# Nanobody edits against an HTH cro/C1-type domain-containing protein

The target is an HTH cro/C1-type domain-containing protein from Bacillota, possibly a single domain of it: MTDTLEIKKIIRMKGFTLDTLSKKIGISRTSLSYKINNIVEFNAQEIKHIQKILELSNEQRDHIFFAEAVDK

The starting nanobody, numbered sequentially along its chain: QVQLVESGGGLVQAGGSLRLSCAASGSVSSDSQTGWYRQAPGKQRELVATILSDGEIFYADSVKGRFTISRDNAKNTVYLQMNSLKPEDTAVYYCRHSQRRRGLYSTYWGQGTQVTVSS

Predicted starting complex, target first:
Amino acid sequence: MTDTLEIKKIIRMKGFTLDTLSKKIGISRTSLSYKINNIVEFNAQEIKHIQKILELSNEQRDHIFFAEAVDK
Amino acid sequence: QVQLVESGGGLVQAGGSLRLSCAASGSVSSDSQTGWYRQAPGKQRELVATILSDGEIFYADSVKGRFTISRDNAKNTVYLQMNSLKPEDTAVYYCRHSQRRRGLYSTYWGQGTQVTVSS
Repeated sequence: MTDTLEIKKIIRMKGFTLDTLSKKIGISRTSLSYKINNIVEFNAQEIKHIQKILELSNEQRDHIFFAEAVDK
Repeated sequence: QVQLVESGGGLVQAGGSLRLSCAASGSVSSDSQTGWYRQAPGKQRELVATILSDGEIFYADSVKGRFTISRDNAKNTVYLQMNSLKPEDTAVYYCRHSQRRRGLYSTYWGQGTQVTVSS
């Protein structure tokens, strides 16, 4: 699960839009919107690519893309 | 803990209509998104429709104009009105409920309800 609010904040801070970021990743804007909103999942290649483009630390990547509660 | 109760599936002729319900109970959060996914035999589970916590609605292209998702917050229930049904809509329909607490998500799935559309 992706932290939707946090990743949207970082995208904006780095000067991207959903349109410009989706083009750099190689997916449609609609697909990116679906994945950010947890409608479908990011794959590992997409996570690595976003980490590089947005200059995320490994800690930030894990916080953003693995935002699951441990206890159910 | 959240429990989901799905209802409204069944057998219907092509061109017909069905209404699915997904009622959530237990520790339900208002910061939640609820929707419907379907899986036909031999295919991957796919989005049908979902409502995000802010009320934004997404539909799969294959159902736009035929299906309508709605939410009754007083009943913690999400409905899927399925009109103009086609044989390719035949699948098990799953309710998915995802809610956020302290920045962390928990996701729940219904047991699934069979929808069969005969030609």

All structures and effects described here are computed predictions, and none has been verified by measurement.

## D to S at position 31

D to S at position 31 is predicted to weaken binding greatly. This CDR1 aspartate has no stable contact with the target, and the mutant cannot be placed reliably, so contacts do not explain the loss.

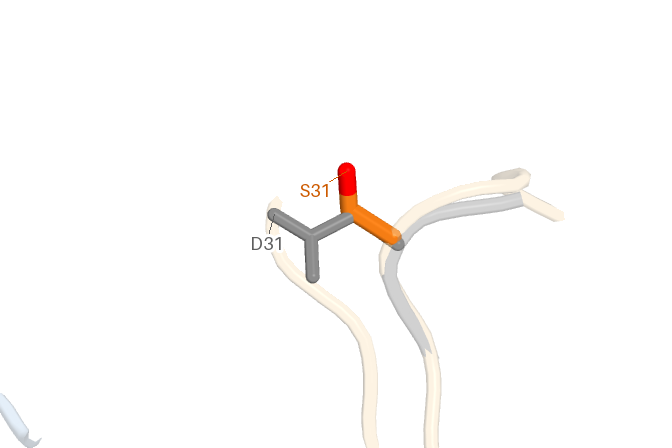
Binder D31S on the earlier pose, with the old side chain gray, the new one orange and no target residue (otherwise blue) near enough to draw. Throughout, dashed lines are the polar contacts of just the one model drawn; the description keeps to bonds found in a majority of the models.

## S to N at position 98 and S to A at 106

With S to N at position 98 and S to A at 106, predicted binding strength shrinks sharply. These CDR3 serines only graze target M1 and A69, respectively. No dependable complex emerges, and neither edit can be blamed alone.

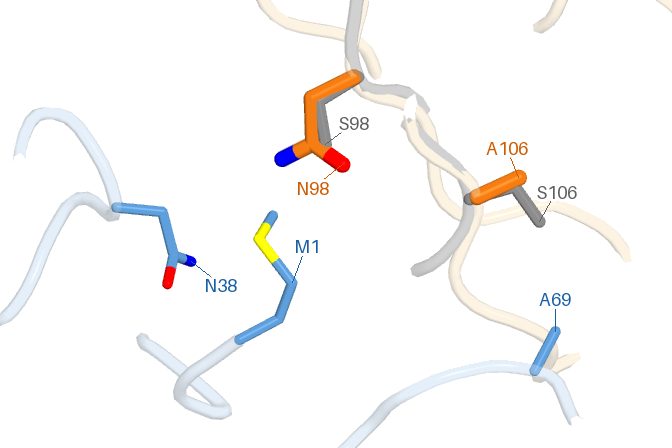
Binder S98N and S106A on the earlier pose, with target M1, N38 and A69.

## R to Y at position 96

If R to Y at position 96 is tested, it should fall far behind the working design. In CDR3, R96 hydrogen-bonds to the backbone of target N38. The mutant's placement is uncertain, perhaps because a rigid tyrosine cannot reproduce arginine's flexible reach.

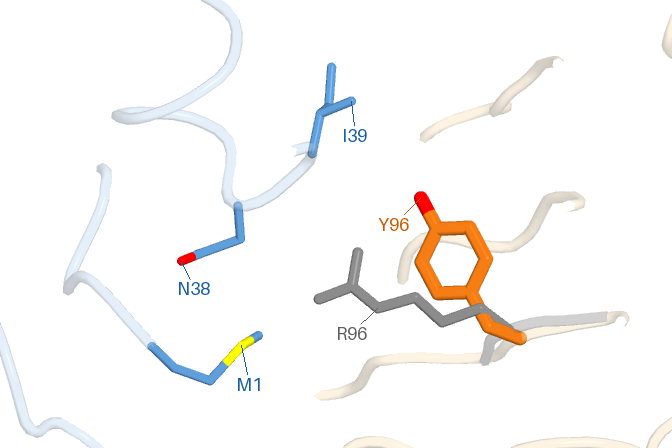
Binder R96Y on the earlier pose, with target M1, N38 and I39.

## L to Q at position 104

For L to Q at position 104, modelled binding is much lower. The CDR3 leucine rests against target A67, E68 and A69. The mutant finds no convincing fit, suggesting that a polar amide suits these alanines poorly.

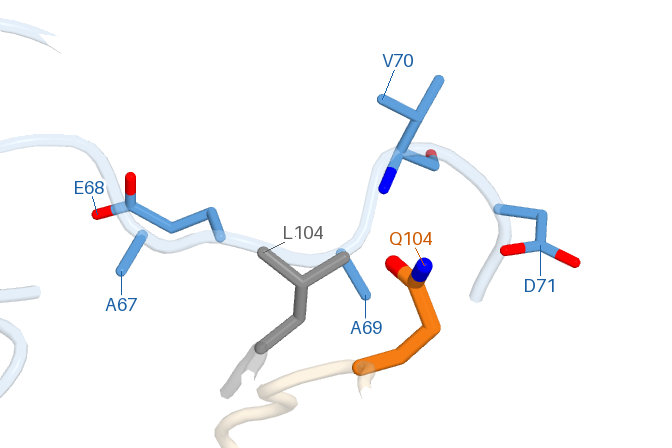
Binder L104Q on the earlier pose, with target A67 through D71.

## D to S at position 31 and S to I at 98

Combining D to S at position 31 with S to I at 98 improves predicted binding, and this mutant becomes the working design. Binder S31 makes no lasting contact, but I98 packs against target M1, which serine only brushed. Binder R100 gains contact with target L5, while binder Y105 gains packing and a hydrogen bond with target D3.

Since the edit at 31 does badly alone, the benefit probably comes from isoleucine, which gives methionine a hydrophobic partner.

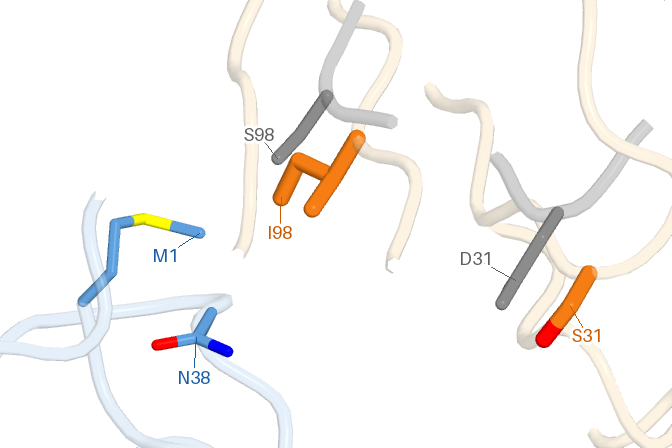
Binder S98I and D31S, with target M1 and N38.

## I to W at position 98 and R to L at 100

With I to W at position 98 and R to L at 100, computed binding strength drops steeply, and no reliable complex is found. Tryptophan may be too bulky beside target M1. Leucine cannot keep the salt bridge from binder R100 to target D3. Either could be responsible.

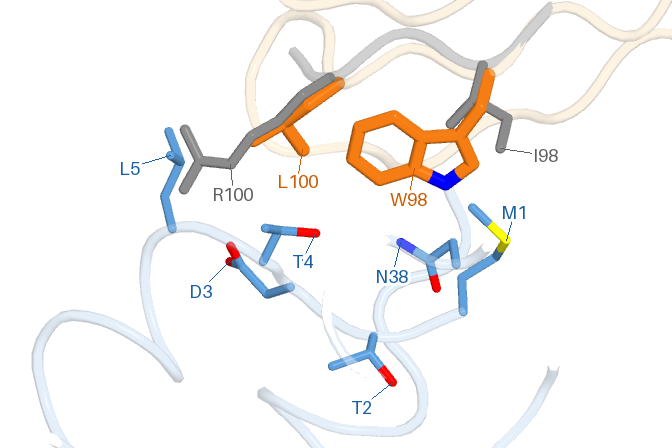
Binder I98W and R100L on the earlier pose, with target M1 through L5 and N38.

## L to N at position 104

A mutant with L to N at position 104 should come out behind the working design. Asparagine keeps contact with target A69 but loses A67 and E68, and neighbouring binder Y105 loses its backbone hydrogen bond to target A67. Leucine's larger nonpolar surface may help hold the two backbones together.

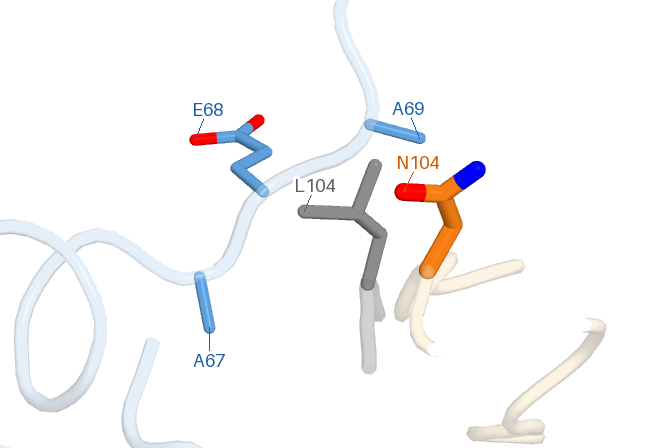
Binder L104N, with target A67, E68 and A69.

## V to I at position 28

For V to I at position 28, predicted binding is about steady. Neither side chain at this CDR1 site engages the target consistently, so the extra carbon seems to have nothing to meet. The working design keeps valine.

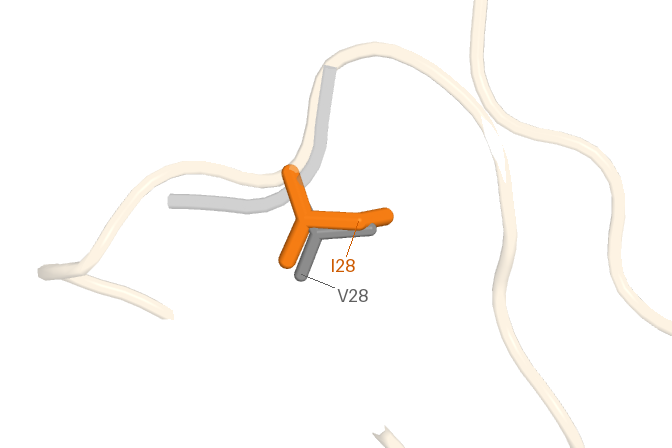
Binder V28I, with no target residue close enough to draw.

## S to I at position 29 and I to L at 98

S to I at position 29 with I to L at 98 has little effect on modelled binding, and neither edit is kept. Binder position 29 lacks a stable contact either way. Leucine still lies against target M1, suggesting that a similar aliphatic group serves here, although binder Y105 loses its hydrogen bond to target D3.

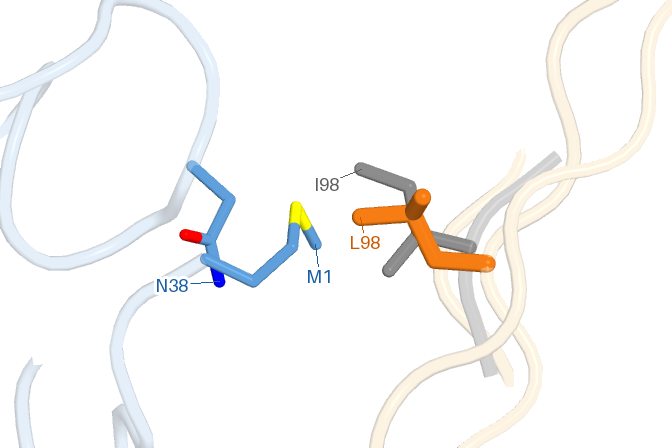
Binder I98L, with target M1 and N38.

## F to I at position 58

With F to I at position 58, predicted binding strength grows, and the edit joins the working design. The CDR2 phenylalanine contacts target Y34 and I39, whereas isoleucine keeps only Y34. Binder framework residue Y37 also loses its hydrogen bond to the target I39 backbone. A smaller side chain may fit more easily, but these losses do not explain the gain.

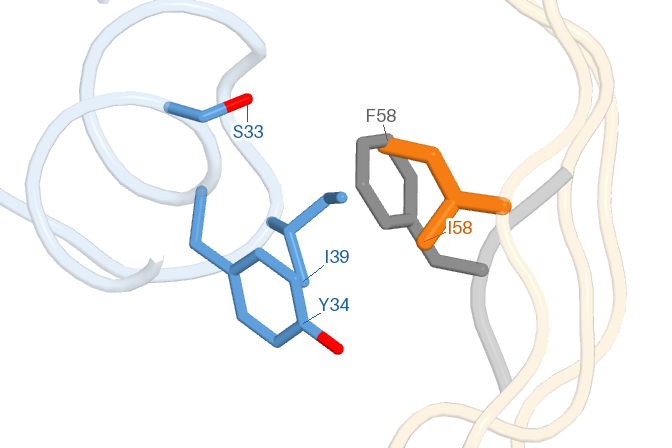
Binder F58I, with target S33, Y34 and I39.

## R to Y at position 96 and L to I at 104

If R to Y at position 96 and L to I at 104 are tested together, they should trail the working design. Tyrosine loses the hydrogen bond to the target N38 backbone, and packing at binder 104 shifts from target A67 and A69 to E68 and A69. Binder L47 also loses target Y34. A new salt bridge from binder D54 to target K8 and contact from binder Y105 to target T4 apparently cannot compensate.

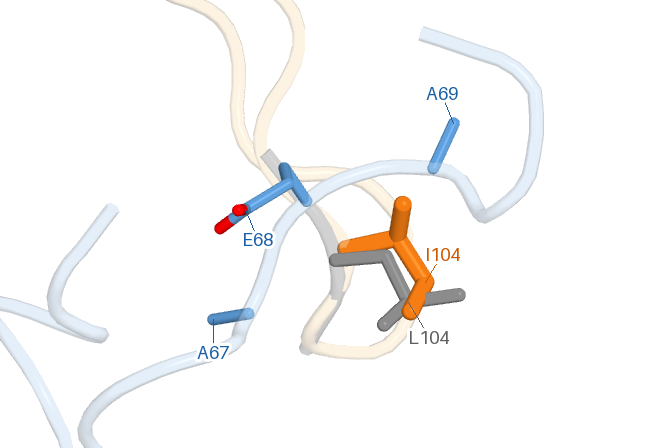
Binder L104I, with target A67, E68 and A69.

## R to V at position 96 and Y to R at 105

For R to V at position 96 with Y to R at 105, expected binding is far lower, and the mutant's position is unresolved. Valine has no donor for the target N38 backbone. Arginine replaces a tyrosine whose side chain engages target M1, D3 and T4 while its backbone pairs with A67 and A69. Both changes could matter.

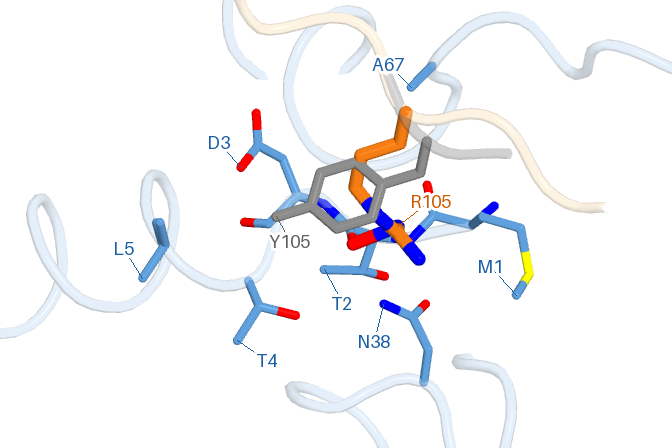
Binder Y105R, with target M1 through L5, N38 and A67.

## D to V at position 54 and Y to F at 105

D to V at position 54 with Y to F at 105 weakens predicted binding. Valine gives up a faint CDR2 contact with target K8. Phenylalanine retains ring packing and backbone pairing but loses the hydrogen bonds to target D3 and T4, so the missing hydroxyl is a plausible cause. Binder R100 also loses target L5, though binder Y37 regains its bond to target I39.

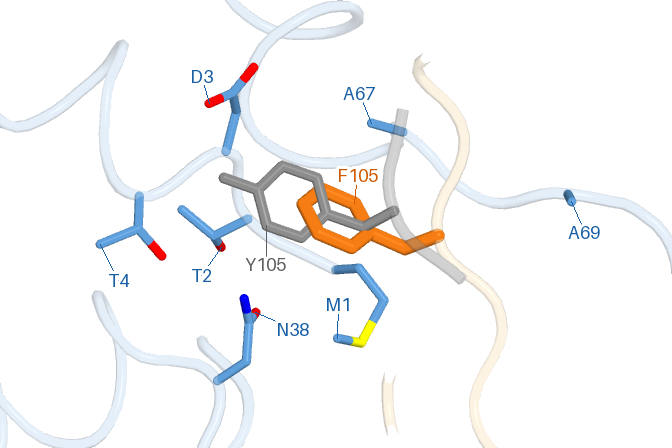
Binder Y105F, with target M1 through T4, N38, A67 and A69.

## I to F at position 98 and R to G at 100

With I to F at position 98 and R to G at 100, modelled binding strength falls sharply, leaving no trustworthy complex. The ring may crowd target M1, while glycine removes the side chain that meets target D3 and L5 and may loosen CDR3. Their effects cannot be separated.

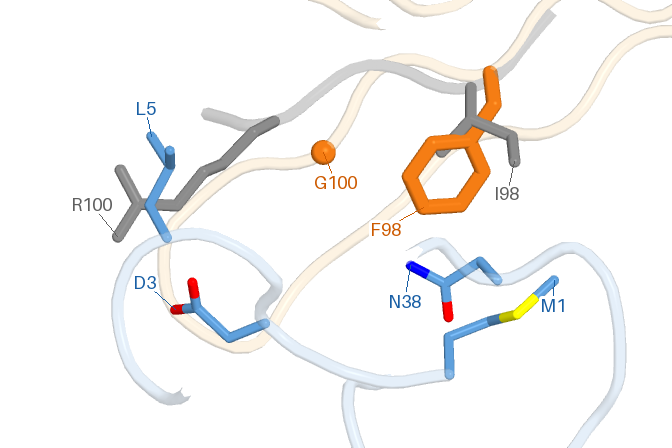
Binder I98F and R100G, with target M1, D3, L5 and N38.

## I to L at position 58 and T to D at 107

A mutant with I to L at position 58 and T to D at 107 should come out ahead of the working design, and both edits carry forward. Leucine trades isoleucine's packing on target Y34 for light contact with Y34 and I39. In CDR3, aspartate settles against target M1, which threonine hardly reached. Its charge might suit the amino terminus there, but neither edit is tested alone.

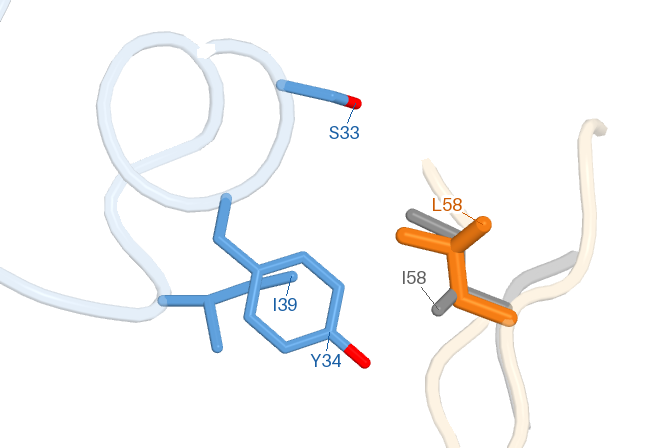
Binder I58L, with target S33, Y34 and I39.

## R to V at position 100

For R to V at position 100, predicted binding is much lower. Valine touches target T2 and D3 but loses the D3 salt bridge and L5 packing. The loop also shifts: binder G103 and Y105 pair with the target E68 backbone, binder L104 leaves target A67 and A69, and Y105 loses its hydrogen bond to target D3. This single edit suggests that arginine's charge and length keep CDR3 aligned.

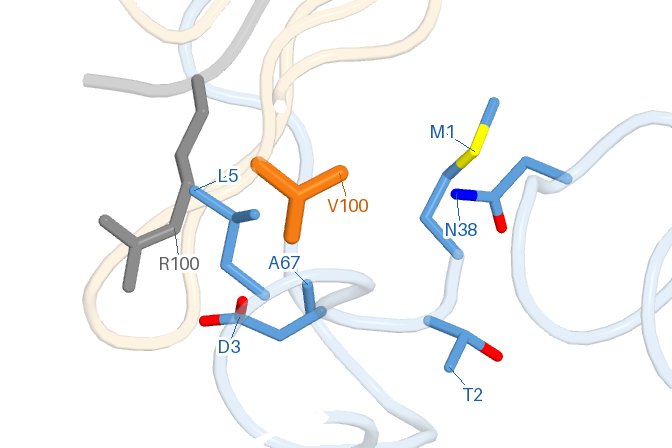
Binder R100V, with target residues including T2, D3 and L5.

## R to T at position 100 and G to T at 103

R to T at position 100 with G to T at 103 greatly weakens computed binding. Binder T100 touches target D3 without a salt bridge. Where glycine skimmed target D3 and A67, binder T103 meets target H63 and pairs with the E68 backbone. Binder L104 moves to target V70 and binder Y105 toward target E68, a similar slip that may again reflect the missing arginine.

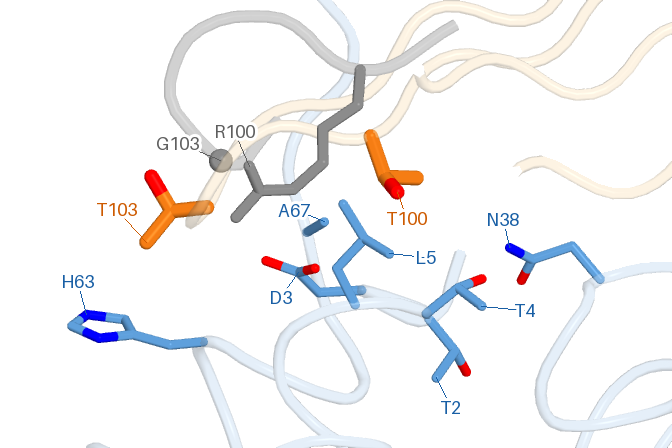
Binder R100T and G103T, with target residues including D3, L5, H63 and A67.

## Y to F at position 105 and Y to E at 108

With Y to F at position 105 and Y to E at 108, predicted binding strength shrinks greatly. Phenylalanine loses the hydrogen bonds to target D3, T4 and L5, and its backbone pairing slides from target A67 and A69 to E68 and V70. Binder L104 shifts to target V70 too. Glutamate puts a negative charge near target D71, which tyrosine only grazed, so repulsion may add to the loss.

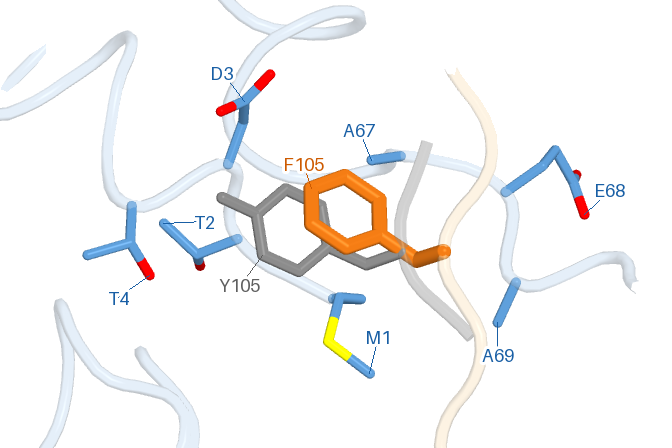
Binder Y105F, with target M1 through T4 and A67 through A69.

## The final design and what the target favors

The best design carries D to S at position 31, F to L at 58, S to I at 98 and T to D at 107, and is predicted to bind far better than the start.

Its sequence is: QVQLVESGGGLVQAGGSLRLSCAASGSVSSSSQTGWYRQAPGKQRELVATILSDGEILYADSVKGRFTISRDNAKNTVYLQMNSLKPEDTAVYYCRHIQRRRGLYSDYWGQGTQVTVSS

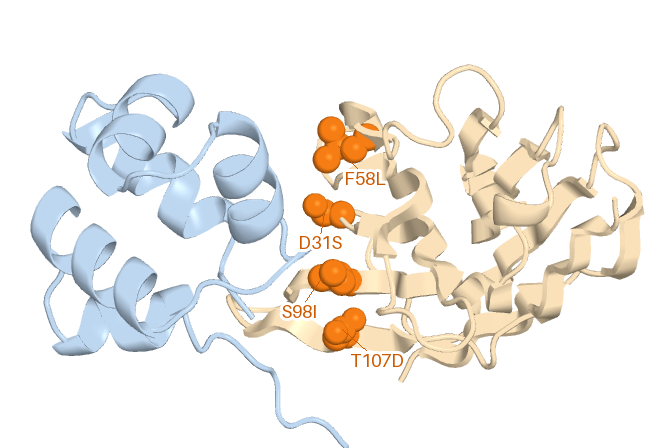
The final complex, with the target pale blue, the binder pale orange and side chains that differ from the start as orange spheres.

The predictions favor a CDR3 that bridges the target's first residues and its A67 to A69 loop. On the binder, that means a medium aliphatic residue at 98 against target M1, arginine at 100 for target D3 and L5, and leucine at 104 against the alanines. Tyrosine at 105 links both regions through its ring, hydroxyl and backbone.

At the target's other patch, binder R96 and Q33 hydrogen-bond to the backbones of target N38 and N37, while binder L47 and L52 cover target Y34, I39 and N37. Of these binder residues, only R96 is varied. An aliphatic residue is favored over phenylalanine at binder 58, with L58 and D107 supported only as a pair.

The predictions argue against replacing binder R96 or R100 and against polar amides at 104. Aromatics at 98, loss of the hydroxyl at 105 and an acid near target D71 also look unfavorable, though that evidence comes only from paired edits.